Designing a minibinder against a PqqD family protein

A binder at this site has to satisfy several kinds of chemistry at once. The target, an HPr-rel-A system PqqD family protein from Noviherbaspirillum, presents β-strands whose backbone groups need hydrogen-bond partners, aromatic and aliphatic side chains mixed with charged ones, and a neighbouring helical surface. Covering the greasy parts means accommodating the polar groups among them.

The target sequence, which may be one domain of the protein: MQWRIIDENALQLRFWDGEFVVYNALSGDIHVLDERAAHILQALQQAPADVLSLVQRFAIEWQCEPSDDLQQEIEMTVSDMHALALVERA

The starting design, an 82-residue minibinder: DKEIAKLLKKIFSKAKENKGLDPQVFFKLIKEVLKKNGKPPKVSKGIRYSMPAKEGFANLKKEVAKDPKLKKEFEKLEKEAQ

This is the structural model for those sequences.
């Protein structure tokens, strides 16, 4: 199952002090994301991706094993972003 | 609601170009407002805080009003967002 960011023109992201502030003009909400969640969102902003490809990418970037724990972290993060209308199924 | 969205978009887009008050002070205040008043999602730790922008902005204005220097700079940004 591939995921993609919603309308990229609707999102404003700003990195600040190890966290990201995200404004979503479509939902009308503001969010604070940690660095890992923001990297996942930015990766989906670059191109649609499925969870397994994100696991492989971020295992390399975060210098960790592509474990079930990493997969669960990414799945939960994407699920929350979907519930907050930041991403959608492609 | 359109006016608030326009102001927030301006603040976010001008953070790199701000010649007056340090834009990082405004983002720090936004983060603090969200920590005090926002709701974290229950599923993951990665999305720490969320709240409606209108409510977050109203709380931000209250915090900014406590410091006359910040208030003056915020009013300048509000005019620029028009």
């Amino acid at each position: 199952m591939q995921w993609r960011i919603i309308d990229e023109n609707a999102l404003q992201l700003r990195f600040w002090d190890g966290e990201f502030v995200v404004y979503n003009a479509l939902s009308g909400d503001i969010h604070v994301l940690d660095e890992r969640a923001a990297h996942i969102l930015q990766a989906l902003q670059q191109a649609p991706a499925d969870v397994l490809s994100l696991v492989q990418r971020f295992a390399i970037e975060w210098q960790c094993e592509p474990s079930d724990d990493l997969q669960q972290e990414i799945e939960m993060t994407v699920s929350d972003m979907h519930a907050l209308a930041l991403v959608e199924r492609a | 609601d359109k006016e608030i969205a326009k102001l927030l978009k301006k603040i976010f887009s001008k953070a790199k170009e701000n010649k007056g008050l340090d834009p990082q002070v405004f983002f720090k205040l936004i983060k603090e407002v969200l920590k005090k008043n926002g709701k974290p999602p229950k599923v993951s730790k990665g999305i720490r805080y969320s709240m409606p922008a209108k409510e977050g902005f109203a709380n931000l204005k209250k915090e900014v009003a406590k410091d006359p220097k910040l208030k003056k700079e915020f009013e300048k940004l509000e005019k620029e967002a028009q």

All structures and binding effects described here are computed, and would need confirming by experiment.

In the starting model, binder helix 1 lies against target Gln12, Arg14, Val21 and Tyr23, and helix 2 against target Trp16 and Glu19. A binder loop crosses target Met76 and Asp80, then leads into a short strand that pairs with the target backbone at Ile30 and Val32, followed by helix 3. Each step makes replacements in the binder and compares the result with the baseline, the best design up to that point.

Step 1. Set against the baseline, the p.Val43Ala/p.Ala53Arg variant is predicted to bind more weakly. Binder Val43 rests on target Met76 and Asp80, while Ala53 sits against target Tyr23 and Ile30 and makes a backbone hydrogen bond to Gly28. The variant cannot be placed reliably, so there are no new contacts to read. Alanine offers less surface in the loop, and arginine brings a charge to a largely nonpolar patch. Either could be responsible, and neither is kept.

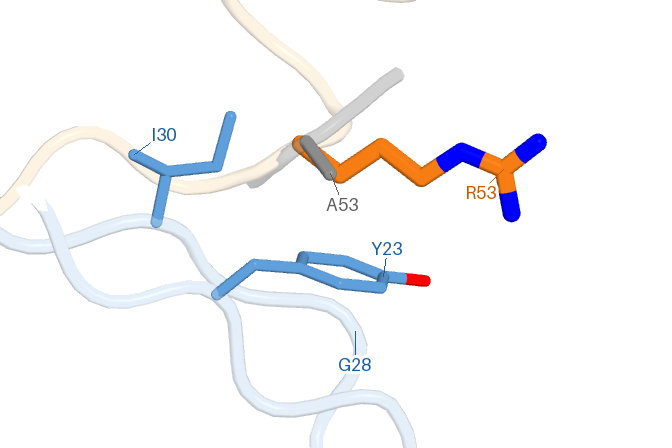
Close-up of p.Ala53Arg, laid onto the earlier design's pose near target Tyr23, Gly28 and Ile30, with the old side chain gray, the new one orange and target residues blue. Dashes in these pictures mark polar contacts in a single prediction; the text follows the consensus of the predictions, so the two can differ.

Step 2. The p.Ser13Glu/p.Lys42Gly variant is expected to associate with the target more readily than the baseline. Binder position 13 makes no lasting contact as either residue, and Gly42 only grazes target Asp80, which Lys42 did not steadily reach. The neighbours change more: binder Pro41 now meets target Leu84, the Val43 backbone hydrogen-bonds to Asp80, and Ile4 reaches Tyr23, although Phe12 loses target Val21 and Tyr23. Glycine's backbone freedom may let the loop settle onto the helical surface, but this step cannot separate that from an effect of the glutamate. Both enter the baseline.

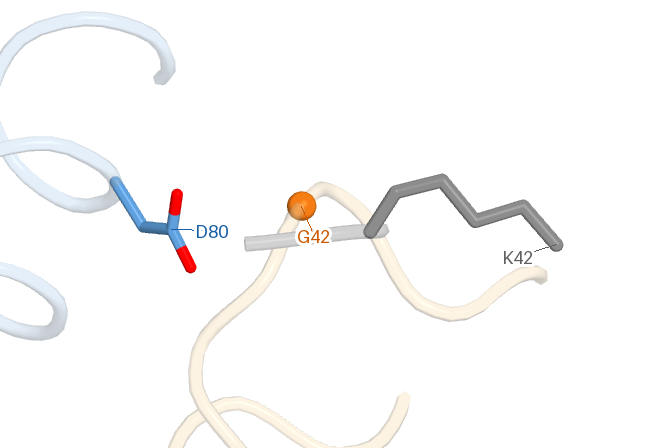
Close-up of p.Lys42Gly beside target Asp80.

Step 3. With p.Gly46Asn/p.Ser50Glu, the modelled complex is likely much looser than the baseline's. Binder Gly46 makes a backbone hydrogen bond with target Asp34, and Ser50 lies against target His31 and hydrogen-bonds to it. No dependable binding arrangement emerges for the variant. Both replacements enlarge a small residue where the chains run close together, so crowding is a plausible cause, though I cannot say at which position. Glycine and serine stay.

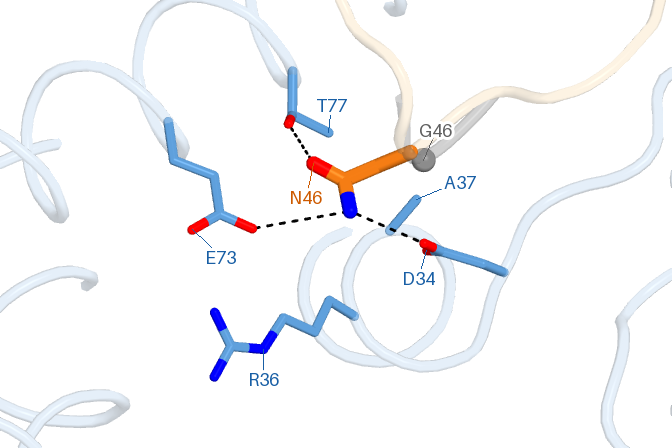
Close-up of p.Gly46Asn with target Asp34, Arg36, Ala37, Glu73 and Thr77.

Step 4. I'd call p.Leu34Lys a loss for predicted binding. The binder's leucine in helix 2 covers target Ile30, His31 and Val32. Lysine gives up those contacts for a salt bridge with target Glu19. Binder Lys28 and Lys31 also slip off target Trp16, despite gains elsewhere, such as Phe26 reaching that ring. An exposed ion pair competes with water, and this one apparently cannot repay the loss of hydrophobic burial. Leu34 is retained.

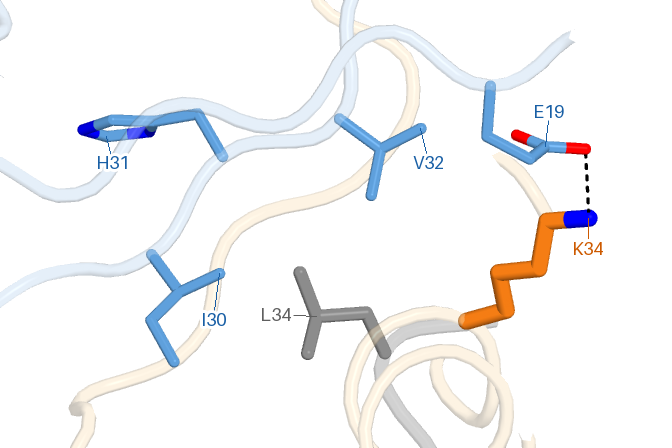
Close-up of p.Leu34Lys with target Glu19, Ile30, His31 and Val32.

Step 5. The p.Val43Pro replacement improves computed affinity for the target. Proline keeps valine's contact with target Met76 but loses the backbone hydrogen bond to Asp80, as one would expect of a residue with no amide hydrogen. Next door, binder Ser44 now nestles against Asp80. My inference is that the ring holds the loop in a useful shape, which is worth more than the lost bond. Pro43 joins the baseline.

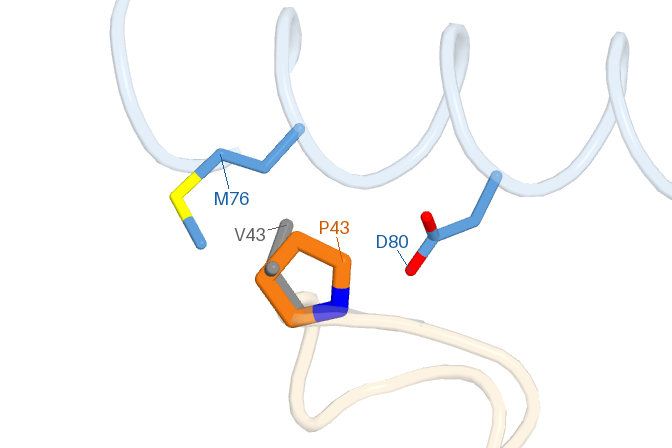
Close-up of p.Val43Pro with target Met76 and Asp80.

Step 6. The p.Ile47Trp/p.Tyr49Trp/p.Ser50Tyr variant is predicted to be a far weaker binder than the baseline. Binder Ile47 fits among target Leu33, Asp80, Met81 and Leu84. Tyr49 lies on target Val32 and pairs with its backbone, and Ser50 hydrogen-bonds to His31. With larger aromatics at all three positions, the model finds no convincing fit. The added bulk probably keeps the strands apart, although no single replacement can be blamed. All three are dropped.

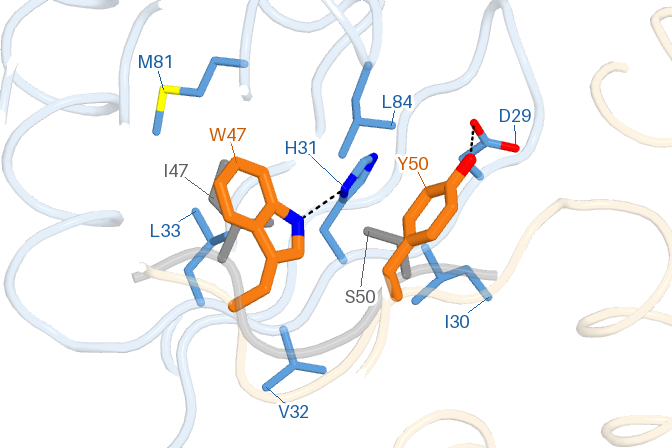
Close-up of p.Ile47Trp and p.Ser50Tyr with target Asp29 through Leu33, Met81 and Leu84.

Step 7. Side by side, p.Ala5Glu/p.Arg48Lys and the baseline are predicted to bind about equally. Binder Lys48 preserves arginine's salt bridge to target Glu19 and its backbone bond with Val32, and adds contact with Asp34. Glu5 leans on target Tyr23 and Ala25, where alanine only brushed Gln12 and Tyr23. Either long, positive side chain seems to serve at position 48, and the extra contacts bring no evident net benefit. The baseline is unchanged.

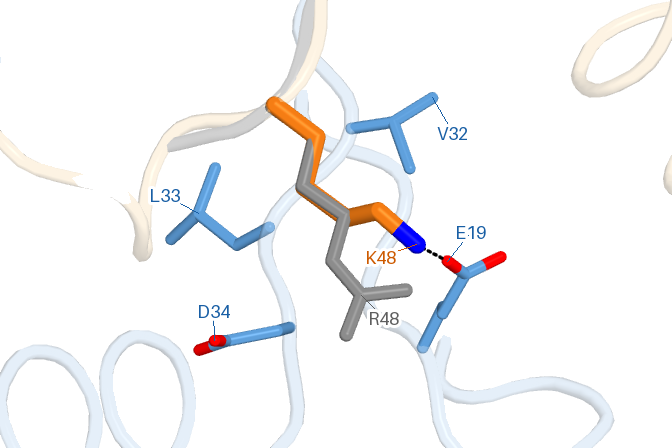
Close-up of p.Arg48Lys with target Glu19, Val32, Leu33 and Asp34.

Step 8. The p.Ala53Phe variant is expected to associate about as readily as the baseline. Phenylalanine touches the same target residues as alanine, Tyr23 and Ile30, and keeps the backbone bond to Gly28. There is evidently room for a ring, but it finds no new partner. This also suggests that, if Arg53 contributed to the loss in step 1, size alone was not the reason. Ala53 stays.

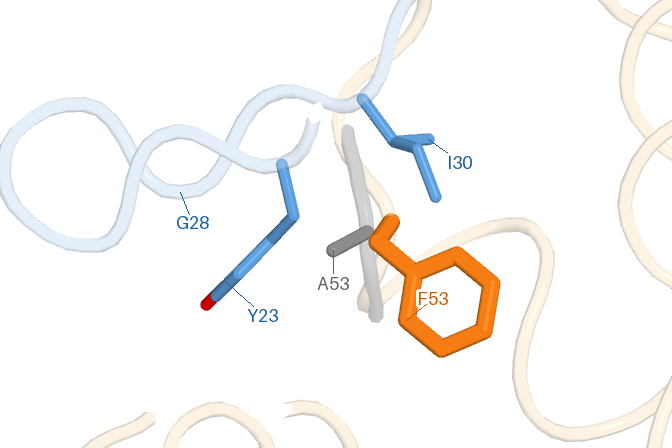
Close-up of p.Ala53Phe with target Tyr23, Gly28 and Ile30.

Step 9. The complex bearing p.Gly42Lys is likely far looser than the baseline's, according to the prediction. Glycine makes only glancing contact with target Asp80, yet restoring lysine leaves the binder without a well-defined position on the target. The contacts do not explain so large an effect. The starting design accommodated Lys42, so context matters: the next residue is now proline, which restricts the backbone just before it, and glycine may be especially useful there. Gly42 is kept.

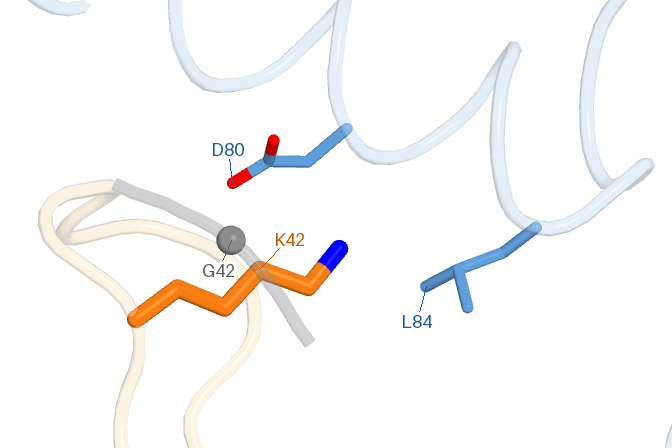
Close-up of p.Gly42Lys, laid onto the earlier design's pose near target Asp80 and Leu84.

Step 10. I'd count p.Phe27Trp/p.Leu34Trp/p.Pro43Phe as a setback for predicted binding. At binder position 27, tryptophan keeps target Trp16 but trades Arg14 for Val21. Binder Trp34 touches target Ile30 and hydrogen-bonds to its backbone, while losing leucine's contacts with His31 and Val32. Phe43 leaves target Met76 for Asp80 and Leu84. The larger rings seem to displace existing packing without improving on it, and the loop also loses proline's constraint. Their separate effects are unknown, and none is carried forward.

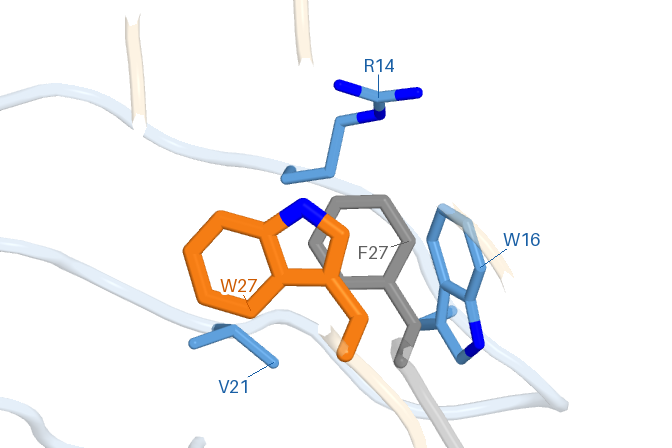
Close-up of p.Phe27Trp with target Arg14, Trp16 and Val21.

Step 11. Together, p.Ala15Asn/p.Met51His sharply weaken computed affinity. Binder Ala15 just skims target Arg14, and Met51 pairs through its backbone with target Ile30. The variant's placement is too uncertain to assign contacts. Both replacements make a nonpolar position polar, and asparagine is also a poorer helix former than alanine, so either might disturb the binder's own structure. Both are discarded.

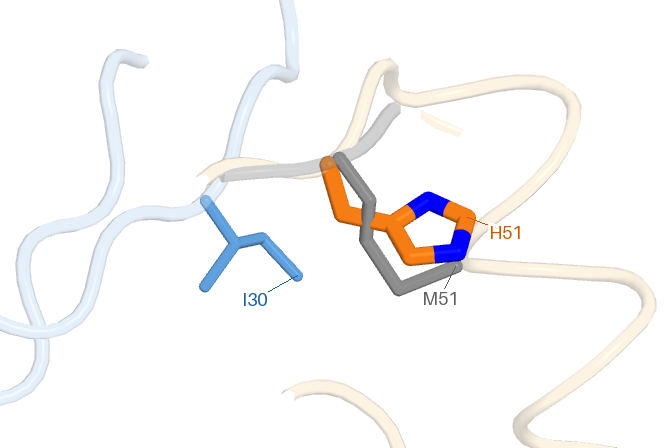
Close-up of p.Met51His beside target Ile30.

Step 12. The p.Met51Arg variant is modelled as a much weaker binder than the baseline. The backbone bond to target Ile30 survives, binder Leu8 gains contact with that residue, and binder Leu34 loses target His31. These modest shifts hardly account for the result. Methionine may help pack the binder's strand against its own helices, a job that would suit neither arginine nor the histidine of step 11. Met51 remains.

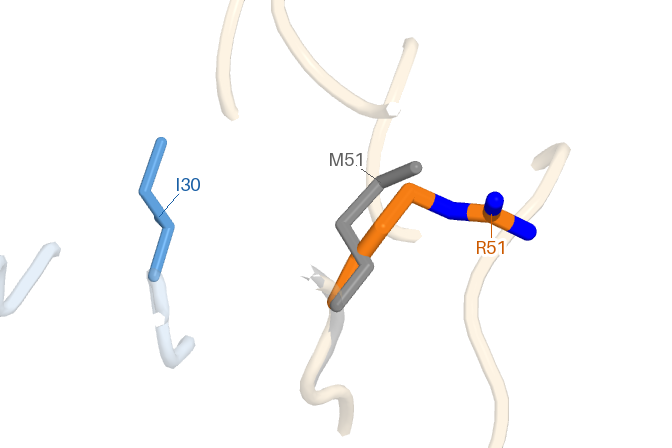
Close-up of p.Met51Arg beside target Ile30.

Step 13. Compared with the baseline, p.Lys16Glu/p.Phe27Ile is predicted to bind more tightly. Binder Lys16 had no stable partner, whereas Glu16 forms a salt bridge with target Arg14. Ile27 keeps phenylalanine's contact with target Trp16 but lets go of Arg14. Binder Arg48 also loses its close packing against target Glu19. Swapping a like charge for an opposite one near the arginine is an attractive explanation, though the smaller isoleucine may help too, and neither is tested alone. Both pass into the baseline.

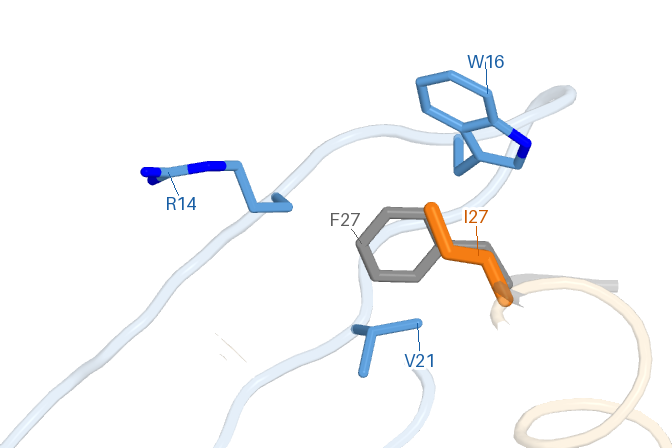
Close-up of p.Phe27Ile with target Arg14, Trp16 and Val21.

Step 14. The p.Ile4Val/p.Leu8Thr/p.Gly56Val variant is expected to associate more readily than the baseline. Binder Val4 gives up isoleucine's contact with target Tyr23, Thr8 maintains leucine's, and Val56 reaches target Ile30, which glycine did not. The beginning of helix 1 loses backbone hydrogen bonds to target Tyr23 and Gln12. Further along, binder Phe12 regains Tyr23 and makes a backbone bond to Arg14, while Ala15 closes on that arginine. Smaller side chains may let the helix reseat as Val56 adds nonpolar cover, but the credit belongs to the set. All three are adopted.

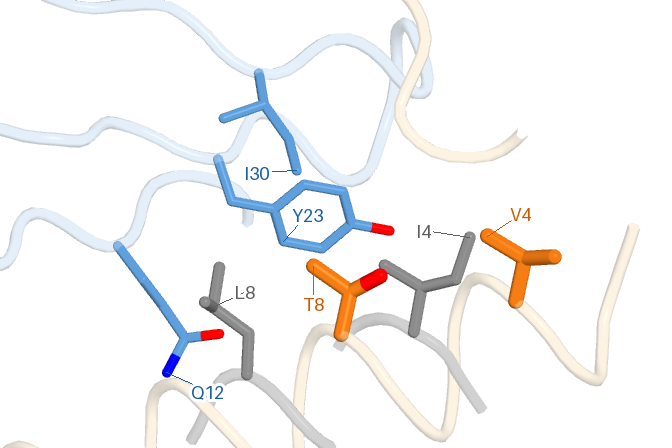
Close-up of p.Leu8Thr and p.Ile4Val with target Gln12, Tyr23 and Ile30.

Step 15. With p.Lys31Ala/p.Lys45Gly, the modelled complex is likely about as tight as the baseline's. Binder Lys31 hydrogen-bonds to the backbone of target Trp16 and Asp17, lies against Trp16, Glu19 and Val21, and forms a salt bridge with Glu19. Alanine makes only faint contact with Val21 and Val32. Position 45 stays marginal, near target Asp34 and now Asp80, and binder Pro43 and Ile47 lose contact with Asp80. The contacts alone would suggest a loss. Perhaps Lys31 pays nearly as much to shed water as it gains, or Gly45 compensates. Both lysines stay.

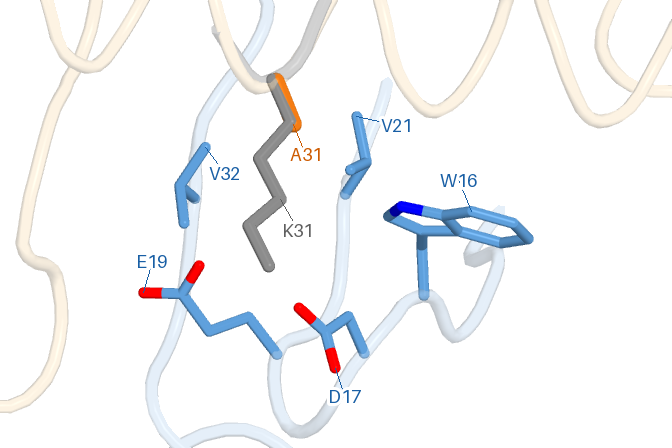
Close-up of p.Lys31Ala with target Trp16, Asp17, Glu19, Val21 and Val32.

Step 16. I'd call p.Pro52Tyr/p.Val56Ile unfavorable for predicted binding. Binder Tyr52 rests on target Gly28, where proline lightly touched Gly28 and Asp29, and Ile56 meets target Ile30 just as valine did. These contacts show no obvious defect. Proline may shape the passage from the strand into helix 3, or isoleucine may be too large for its place. Neither replacement is kept.

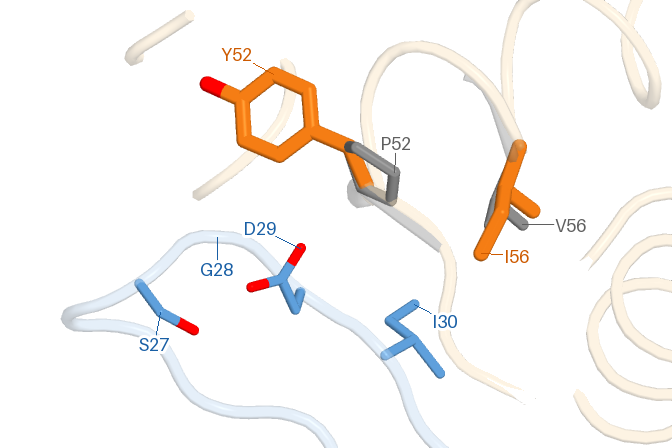
Close-up of p.Pro52Tyr and p.Val56Ile with target Ser27, Gly28, Asp29 and Ile30.

The best design overall is the one from step 14. It carries p.Ile4Val/p.Leu8Thr/p.Ser13Glu/p.Lys16Glu/p.Phe27Ile/p.Lys42Gly/p.Val43Pro/p.Gly56Val, has a confidently modelled interface, and is predicted to bind far better than the start.

Its sequence: DKEVAKLTKKIFEKAEENKGLDPQVFIKLIKEVLKKNGKPPGPSKGIRYSMPAKEVFANLKKEVAKDPKLKKEFEKLEKEAQ

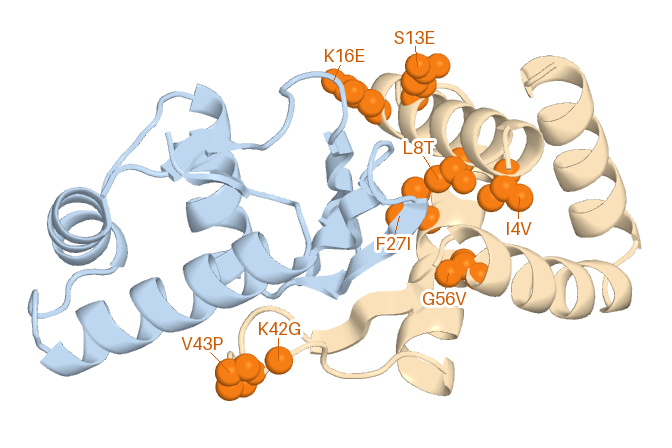
The whole final complex, with the target pale blue, the binder pale orange and the side chains that differ from the start shown as orange spheres.

For this target, the predictions favor preserving the backbone pairing that runs from binder Gly46 to Ala53 along target Asp34, Val32, Ile30 and Gly28. That segment fares best with its original side chains: Gly46, Ile47 among the target's leucines and Met81, Ser50 beside target His31, Met51 and Pro52. Position 48 appears to accept arginine or lysine opposite target Glu19. In the preceding loop, the favored arrangement is Gly42 followed by Pro43, with Ser44 hydrogen-bonding to target Asp80.

On the target's sheet, the predictions favor moderate aliphatic side chains: binder Leu34 over Ile30 and Val32, Val56 over Ile30, and Ile27 near Arg14 and Val21. Binder Thr8 and Phe12 cover target Tyr23, Gln24 and Lys28 lie against Trp16, and Glu16 complements Arg14. Several of these preferences rest on combined replacements and are correspondingly less certain.

The predictions argue against a positive charge at binder position 34 or 51, lysine at 42 ahead of the proline, and enlarging several residues at once along the paired strand. Large aromatics bring no predicted gain in any of the combinations tried.